The target is a cadherin domain-containing protein.

Target sequence: MKLNDFLKTELLGNKFLAVKGYSEVLDRETQKLSAYRLNVSIQDESSDFFMEMIQVKVNNVAPSLSVQDLKNNKTTPVLLQDLNVGQFNGNLWFSCADVLPANK

Starting minibinder sequence: QSPEIRALIRIIEDLERRKAAGEPVPVGDAPEDVAAEENAINAALSPEERRARMFRDYRKLLKYLRVVLKRLLAEEAAQ

Co-folded model of the target and the binder:
């Protein structure tokens, strides 16, 4: 079994708060918008990572929660669709397919 | 003890040995765009910055894997 086989997103739980708004990610070759990046706080109290921050790459140029919905000076409960985790050269990376509103 | 738990213990022990020896973190796996971004960041860092980042990365990775081990051991004990 390889190291990445043990990296499991379920350890983070399923409660997330988006902190501030999106950052843009541009494609290196075309310089066009290709993704967003979002800072997310782990809010599931059962997780050993409760209250820790992760940065999630959102592989979607039109996420369900829009740029206007996520303002820099507030927090917003979110769902992260298809959340993935891995490690590359020691860096833990996180990605998702979409960011949706969560019910409070 | 399950083979999954034994494999994870060996991985953690190898990472601890590597960290103590100052050896690079093992190359992992990532989507091409994630890998390219990470490689570009490291190429822009000084040797001192790369070393500091390496130890930070060891600490984060080991914390994550130790949490995985804790969960696997708890699941085994509950069966």
């Amino acid at each position: 079994m390889k190291l990445n086989d043990f990296l499991k997103t379920e350890l983070l739980g399923n409660k997330f708060l988006a902190v501030k708004g999106y950052s843009e990610v541009l494609d290196r070759e075309t310089q066009k918008l290709s993704a967003y990046r979002l800072n997310v706080s782990i809010q599931d109290e059962s997780s050993d990572f409760f209250m820790e921050m992760i940065q999630v790459k959102v592989n979607n140029v039109a996420p369900s929660l829009s740029v206007q919905d996520l303002k820099n000076n507030k927090t917003t409960p979110v769902l992260l669709q298809d959340l993935n985790v891995g490690q590359f050269n020691g860096n833990l990376w996180f990605s998702c397919a979409d960011v949706l509103p969560a019910n409070k | 003890q399950s083979p999954e738990i034994r494999a994870l213990i060996r991985i953690i022990e190898d990472l601890e040995r590597r960290k103590a020896a100052g050896e690079p973190v093992p190359v992992g796996d990532a989507p091409e765009d994630v890998a390219a971004e990470e490689n570009a960041i490291n190429a822009a860092l000084s040797p001192e910055e790369r070393r500091a980042r390496m130890f930070r990365d060891y600490r984060k990775l080991l914390k994550y894997l130790r949490v995985v081990l804790k969960r696997l051991l708890a699941e085994e004990a509950a069966q």

All structures and effects on binding here are computed predictions, presumably reasonable guesses, and none has been measured.

## Trial 1: Position 64

Is binding predicted to rise with glutamate in place of the binder's Tyr64?

No, it falls, and the starting design remains the baseline. Tyr64, on helix 3, lies against the target's Leu7, Leu11, Phe49 and Leu92 and hydrogen bonds to the backbone of its Lys8. Glutamate retains only Leu7 and Phe49, and the binder's Lys70 loses its salt bridge to target Asp48. A short, charged side chain is probably a poor match for such greasy surroundings.

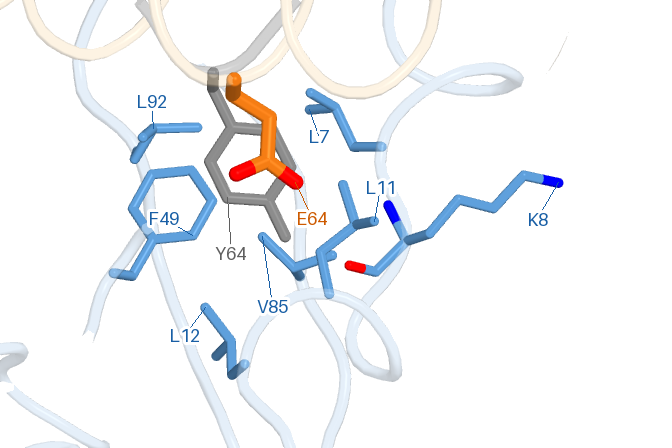
Glutamate (orange) in place of Tyr64 (gray), with target residues in blue, including Leu7, Leu11, Phe49 and Leu92. The close-ups each come from a single predicted structure, whose polar contacts are dashed; the discussion ignores those that don't recur across predictions.

## Trial 2: Position 61

What is the expected affinity change with phenylalanine in place of the binder's Leu61?

A decrease, so leucine stays. From helix 3, Leu61 touches the target's Leu3 and Gln87. The ring keeps these and reaches target Leu92, but the binder's Leu15 loses contact with Leu3. The extra bulk may disturb the neighboring packing.

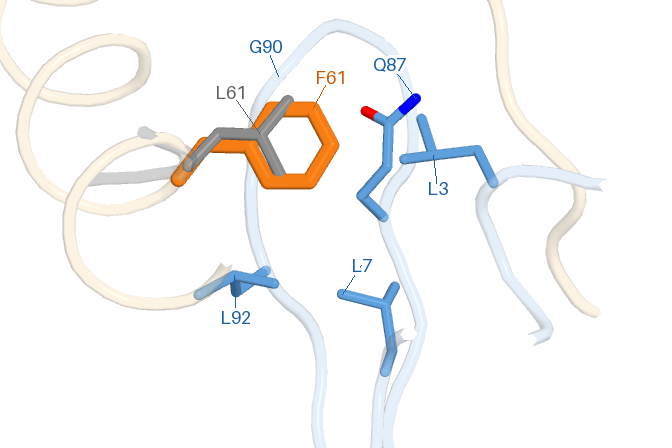
Phenylalanine in place of Leu61, with target Leu3, Gln87 and Leu92.

## Trial 3: Positions 30, 36 and 38

In brief, how should binding respond to leucine in place of the binder's Ala30, tyrosine in place of Ala36 and glutamine in place of Glu38?

It is expected to diminish, and none is kept. In the loop, Leu30 adds target Gln87 to alanine's contacts with Phe88 and Trp93. On helix 2, Tyr36 newly reaches target Arg28, while Gln38 keeps the hydrogen bond to target Asn91 but packs less against it. Meanwhile, the binder's Asp29 loses its backbone hydrogen bonds to target Gln87 and Trp93. An unsettled loop could explain the decline, though no single substitution can be blamed.

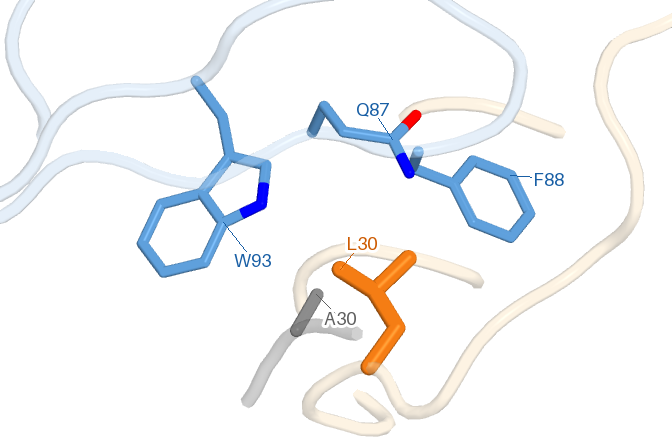
Leucine in place of Ala30, with target Gln87, Phe88 and Trp93.

## Trial 4: Position 57

Would asparagine in place of the binder's Asp57 hurt its predicted grip on the target?

No, it would improve it, and Asn57 enters the baseline. Both versions of this helix 3 residue rest against target Gly90, so the contacts do not explain the gain. One possibility is that a neutral amide of the same size is easier to shield from water than a carboxylate.

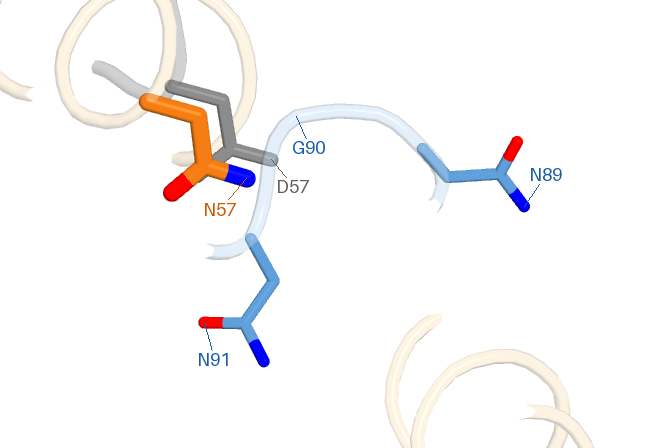
Asparagine in place of Asp57, with target Asn89, Gly90 and Asn91.

## Trial 5: Position 36

Does modelled binding rise with glutamate in place of the binder's Ala36?

No, it stays about flat, and alanine is retained. Ala36, on helix 2, only grazes target Arg28, whereas glutamate forms a salt bridge with it. The attraction may do little more than repay the cost of ordering the side chains and displacing their water.

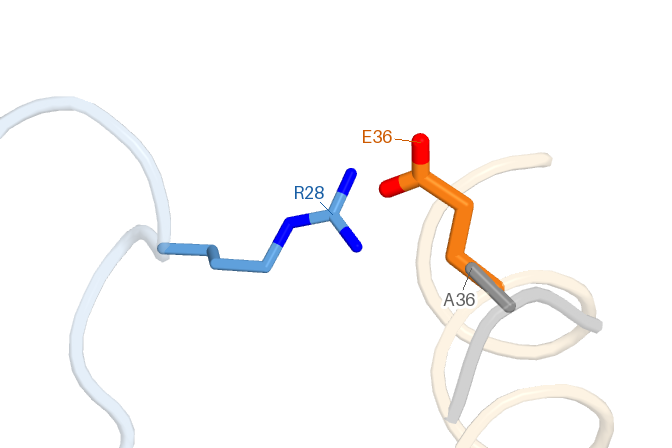
Glutamate in place of Ala36, with target Arg28.

## Trial 6: Positions 57 and 64

What affinity change is expected with arginine in place of the binder's Asn57 and tryptophan in place of Tyr64?

None to speak of, so the baseline stands. Arg57 keeps target Gly90 and adds a hydrogen bond to Asn91. Trp64 reaches the target's Leu12 and Phe94 and bonds to the backbone of Phe6 instead of Lys8. However, the binder's Lys63 and Val67 part from target Phe49 and Leu11, respectively. Gains and losses may cancel.

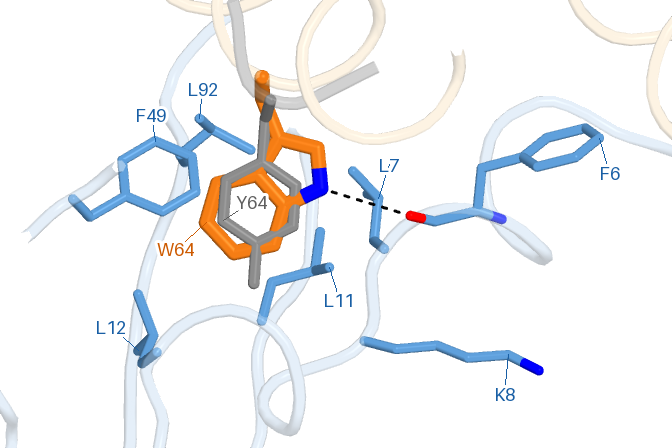
Tryptophan in place of Tyr64, with target Phe6, Leu7, Leu11, Leu12, Phe49 and Leu92.

## Trial 7: Position 35

Briefly, what is the expected effect on binding of glutamate in place of the binder's Ala35?

Essentially none, and Ala35 stays. Either residue leans on target Phe88 from helix 2. The added carboxylate finds no partner, which suggests that the part nearest the backbone supplies the contact.

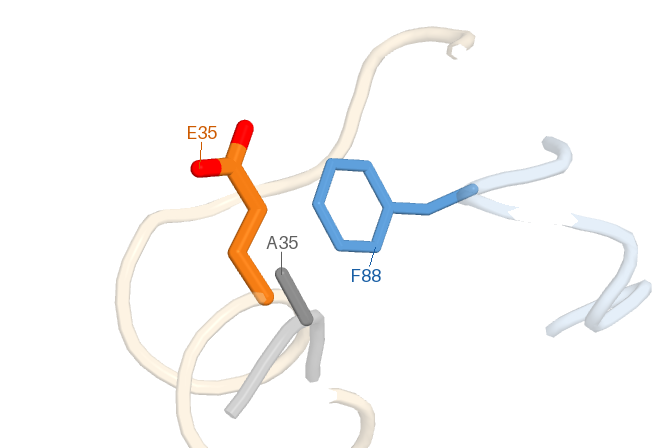
Glutamate in place of Ala35, with target Phe88.

## Trial 8: Positions 4, 68 and 72

Would the binder's modelled grip suffer with methionine in place of its Glu4, phenylalanine in place of Val68 and tryptophan in place of Leu72?

Yes, it would weaken, and the set is dropped. On helix 3, Phe68 adds target Lys8 to valine's contacts with Phe6 and Leu11, and Trp72 settles against Phe6, which leucine hardly reaches. On helix 1, Met4 keeps target Met1 but loses Phe6. The new rings might crowd that spot, but their effects cannot be separated from that of Met4.

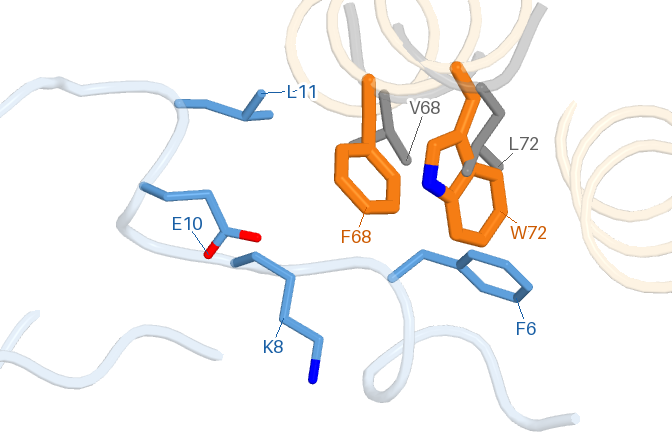
Phenylalanine in place of Val68 and tryptophan in place of Leu72, with target Phe6, Lys8, Glu10 and Leu11.

## Trial 9: Positions 35 and 57

Is binding predicted to rise with leucine in place of the binder's Ala35 and glutamine in place of Asn57?

No, it falls sharply, and neither is kept. Locally, little changes: Leu35 still meets target Phe88, and Gln57 touches target Asn91 as well as Gly90. But the binder's loop loses backbone hydrogen bonds, from Pro26 to target Gln87 and from Asp29 to target Gln87 and Trp93. As in trial 3, larger side chains may dislodge the loop, though which substitution is responsible is unclear.

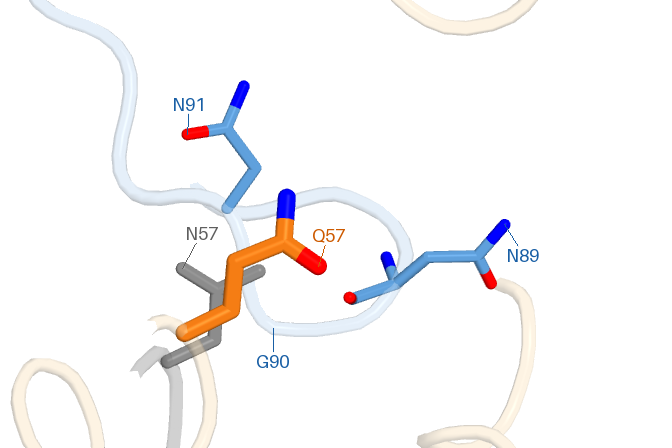
Glutamine in place of Asn57, with target Asn89, Gly90 and Asn91.

## Trial 10: Position 61

With Asn57 now in the baseline, what affinity change is expected from phenylalanine in place of the binder's Leu61?

A large decrease, so Leu61 stays. The ring touches target Leu3 and Gln87, just as leucine does. Although the binder's Leu72 gains target Phe6, its Leu15 again loses Leu3 and its Val67 loses Leu11. A decline on both backgrounds suggests that this space suits leucine better than a rigid ring.

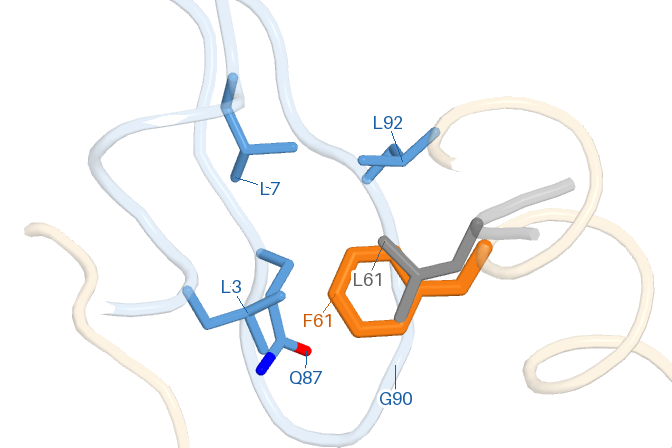
Phenylalanine in place of Leu61, with target Leu3, Leu7, Gln87, Gly90 and Leu92.

## Trial 11: Positions 25, 27 and 64

In short, how should binding respond to alanine in place of the binder's Val25, tyrosine in place of Val27 and phenylalanine in place of Tyr64?

It is expected to strengthen, and all three join the baseline. In the loop, Ala25 keeps target Asn89 but loses Gly90, while Tyr27 keeps target Phe88 but loses the backbone hydrogen bond with Asn89. Phe64 gives up target Lys8, hydrogen bond included, yet holds Leu7, Leu11, Phe49 and Leu92. The binder's Asn57 also gains target Asn91. A purely nonpolar ring may suit the pocket around position 64, but the contacts are mostly losses and do not establish where the benefit arises.

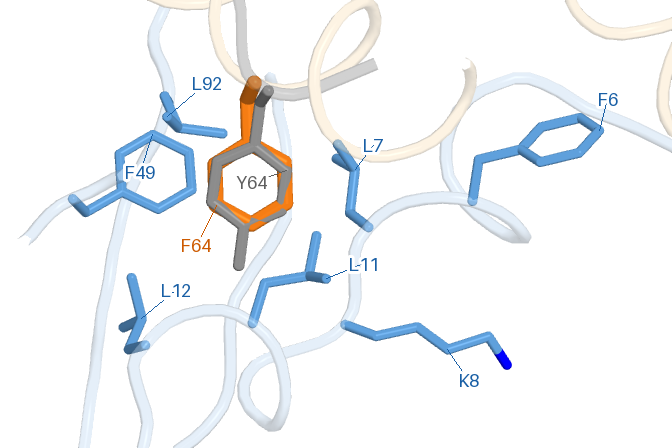
Phenylalanine in place of Tyr64, with target Leu7, Lys8, Leu11, Phe49 and Leu92.

## Trial 12: Positions 27 and 68

Would valine in place of the binder's Tyr27 and methionine in place of Val68 hurt its predicted grip?

No, they would improve it, and both are carried forward. Restoring Val27 recovers the backbone hydrogen bond with target Asn89, although the binder's Ala25 loses touch with that residue. Met68 reaches target Lys8 along with Phe6 and Leu11. Nearby, the binder's Phe64 gains target Leu12, and its Leu65 gains Leu7. The gain could come from the loop, from snugger packing along helix 3, or from both.

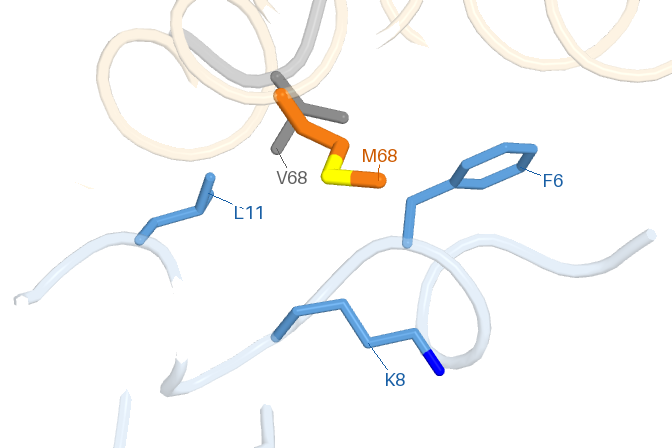
Methionine in place of Val68, with target Phe6, Lys8 and Leu11.

## Trial 13: Position 68

Does computed binding rise with tyrosine in place of the binder's Met68?

No, it stays roughly level, and Met68 remains. Tyrosine covers the same target residues, Phe6, Lys8 and Leu11. The binder's Leu65 takes over from Leu72 in touching Phe6, and its Ala7 meets target Met1. A ring apparently fits here without offering an advantage.

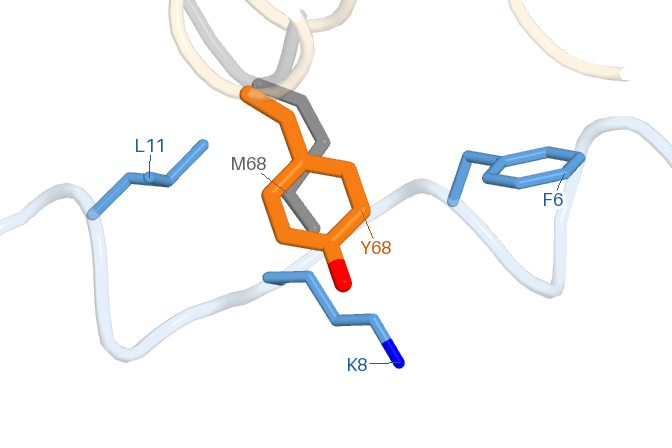
Tyrosine in place of Met68, with target Phe6, Lys8 and Leu11.

## Trial 14: Positions 11 and 31

What is the expected affinity change with threonine in place of the binder's Ile11 and isoleucine in place of Pro31?

A decrease, so the baseline stands. Ile11, on helix 1, spans target Leu3 and Phe6, but the smaller, more polar threonine reaches only Leu3. In the loop, Pro31 rests on target Trp93, whereas isoleucine makes no lasting contact, and the binder's Ala30 loses Trp93 too. Thinner nonpolar packing at either site could account for the result.

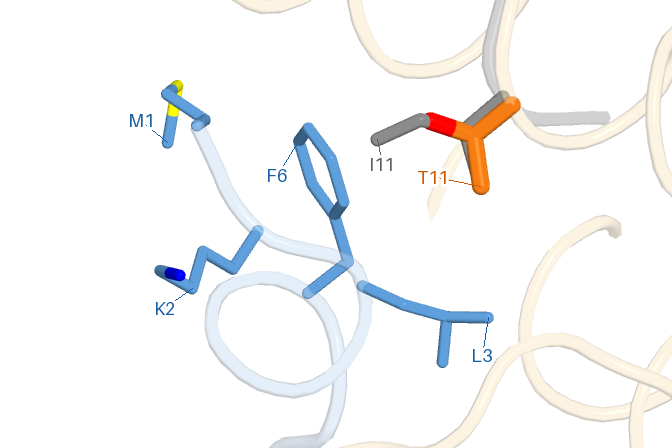
Threonine in place of Ile11, with target Met1, Lys2, Leu3 and Phe6.

## Trial 15: Position 68

What should asparagine in place of the binder's Met68 do to binding?

It is expected to have no real effect, and methionine is retained. Asparagine still touches target Leu11, but trades packing against Phe6 and Lys8 for a hydrogen bond to the Phe6 backbone. That bond may offset the lost surface, letting this position accept a small polar residue.

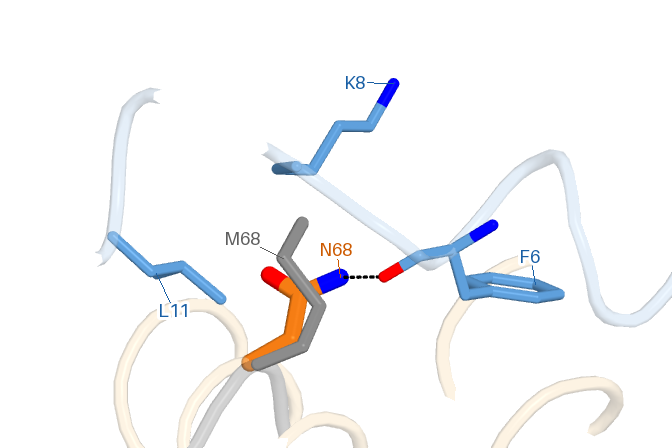
Asparagine in place of Met68, with target Phe6, Lys8 and Leu11.

## Trial 16: Position 67

Would alanine in place of the binder's Val67 loosen its grip on the target?

No, binding is predicted to hold steady, and the baseline keeps valine. On helix 3, alanine still meets target Asp48 and Phe49 but falls short of Leu11. That contact seems dispensable, perhaps because the binder's Phe64 and Met68 also cover Leu11.

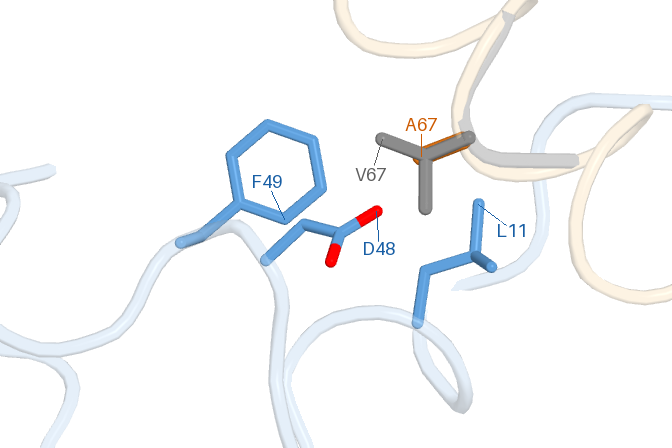
Alanine in place of Val67, with target Leu11, Asp48 and Phe49.

## Trial 17: Positions 37 and 38

Is binding predicted to rise with aspartate in place of the binder's Glu37 and leucine in place of Glu38?

No, it stays about flat, and neither is adopted. On helix 2, Asp37 keeps the salt bridge to target Arg37 and adds another to target Lys57. Leu38 still lies against target Phe88 and Asn91, exchanging the hydrogen bond to Asn91 for contact with Trp93. The binder's Asn57 now bonds to Asn91, while its Val27 loses Phe88. These exchanges appear to balance.

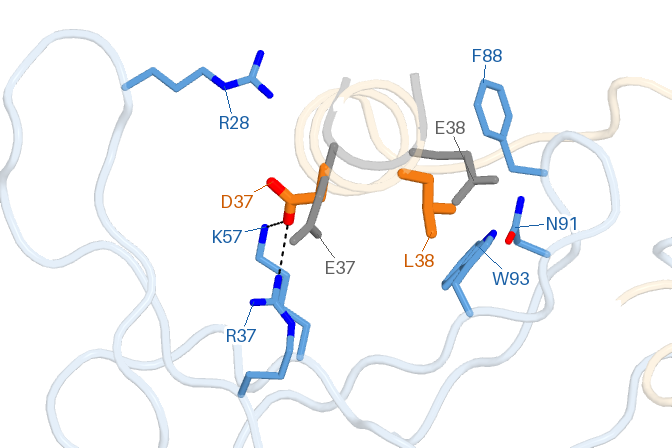
Aspartate in place of Glu37 and leucine in place of Glu38, with target Arg37, Lys57, Phe88, Asn91 and Trp93.

## Trial 18: Positions 64 and 68

What affinity change is expected with arginine in place of the binder's Phe64 and isoleucine in place of Met68?

A decrease, and both are discarded. Phe64 nestles among the target's Leu7, Lys8, Leu11, Leu12, Phe49, Leu92 and Phe94, of which arginine retains only Phe49 and Leu92. Ile68 keeps target Leu11 and gains Phe49 but loses Phe6 and Lys8. A new salt bridge from the binder's Arg71 to target Asp48 does not make up the difference. Given trial 1, charge in the nonpolar pocket is a likely cause, though Ile68 may contribute.

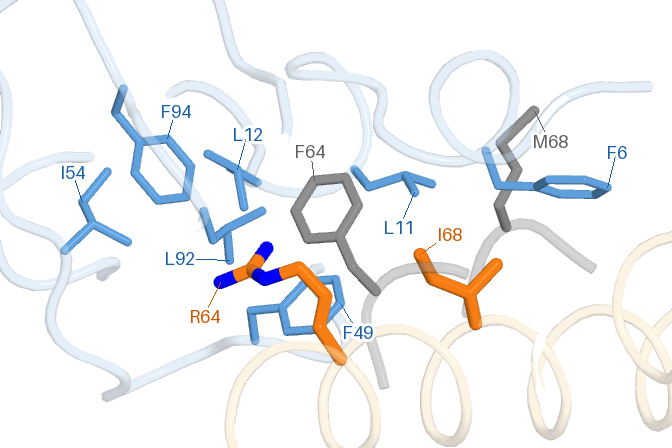
Arginine in place of Phe64 and isoleucine in place of Met68, with target Phe6, Leu11, Leu12, Phe49, Leu92 and Phe94.

## The final design

The best design is the baseline set in trial 12, which is predicted to bind far better than the start. It carries alanine in place of Val25, asparagine in place of Asp57, phenylalanine in place of Tyr64 and methionine in place of Val68. Only Asn57 shows its benefit in isolation.

Final sequence: QSPEIRALIRIIEDLERRKAAGEPAPVGDAPEDVAAEENAINAALSPEERRARMFRNYRKLLKFLRVMLKRLLAEEAAQ

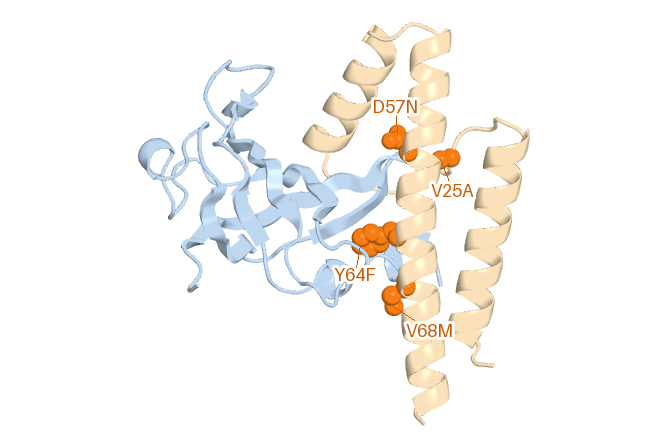
The final complex, with the target in pale blue, the binder in pale orange and side chains that differ from the start as orange spheres.

## What this target wants

The predictions favor an uncharged aromatic residue at binder position 64, facing the target's Leu7, Leu11, Phe49 and Leu92. They prefer leucine to phenylalanine at 61, and asparagine to aspartate at 57, beside target Gly90. They also favor keeping the binder's Ile11 against target Leu3 and Phe6 and its Pro31 against Trp93, although these are tested only together.

The best models hold the binder's loop through backbone hydrogen bonds from Pro26, Val27 and Asp29 to the target's Gln87, Asn89 and Trp93. Binder positions 67 and 68 are more forgiving: valine or alanine serves at 67, and methionine, tyrosine or asparagine at 68.

The predictions argue against charge at 64 and against combinations that cost the loop its bonds to target Gln87 and Trp93, as those with leucine at 30 or 35 do. Extra salt bridges from helix 2 bring no clear computed gain.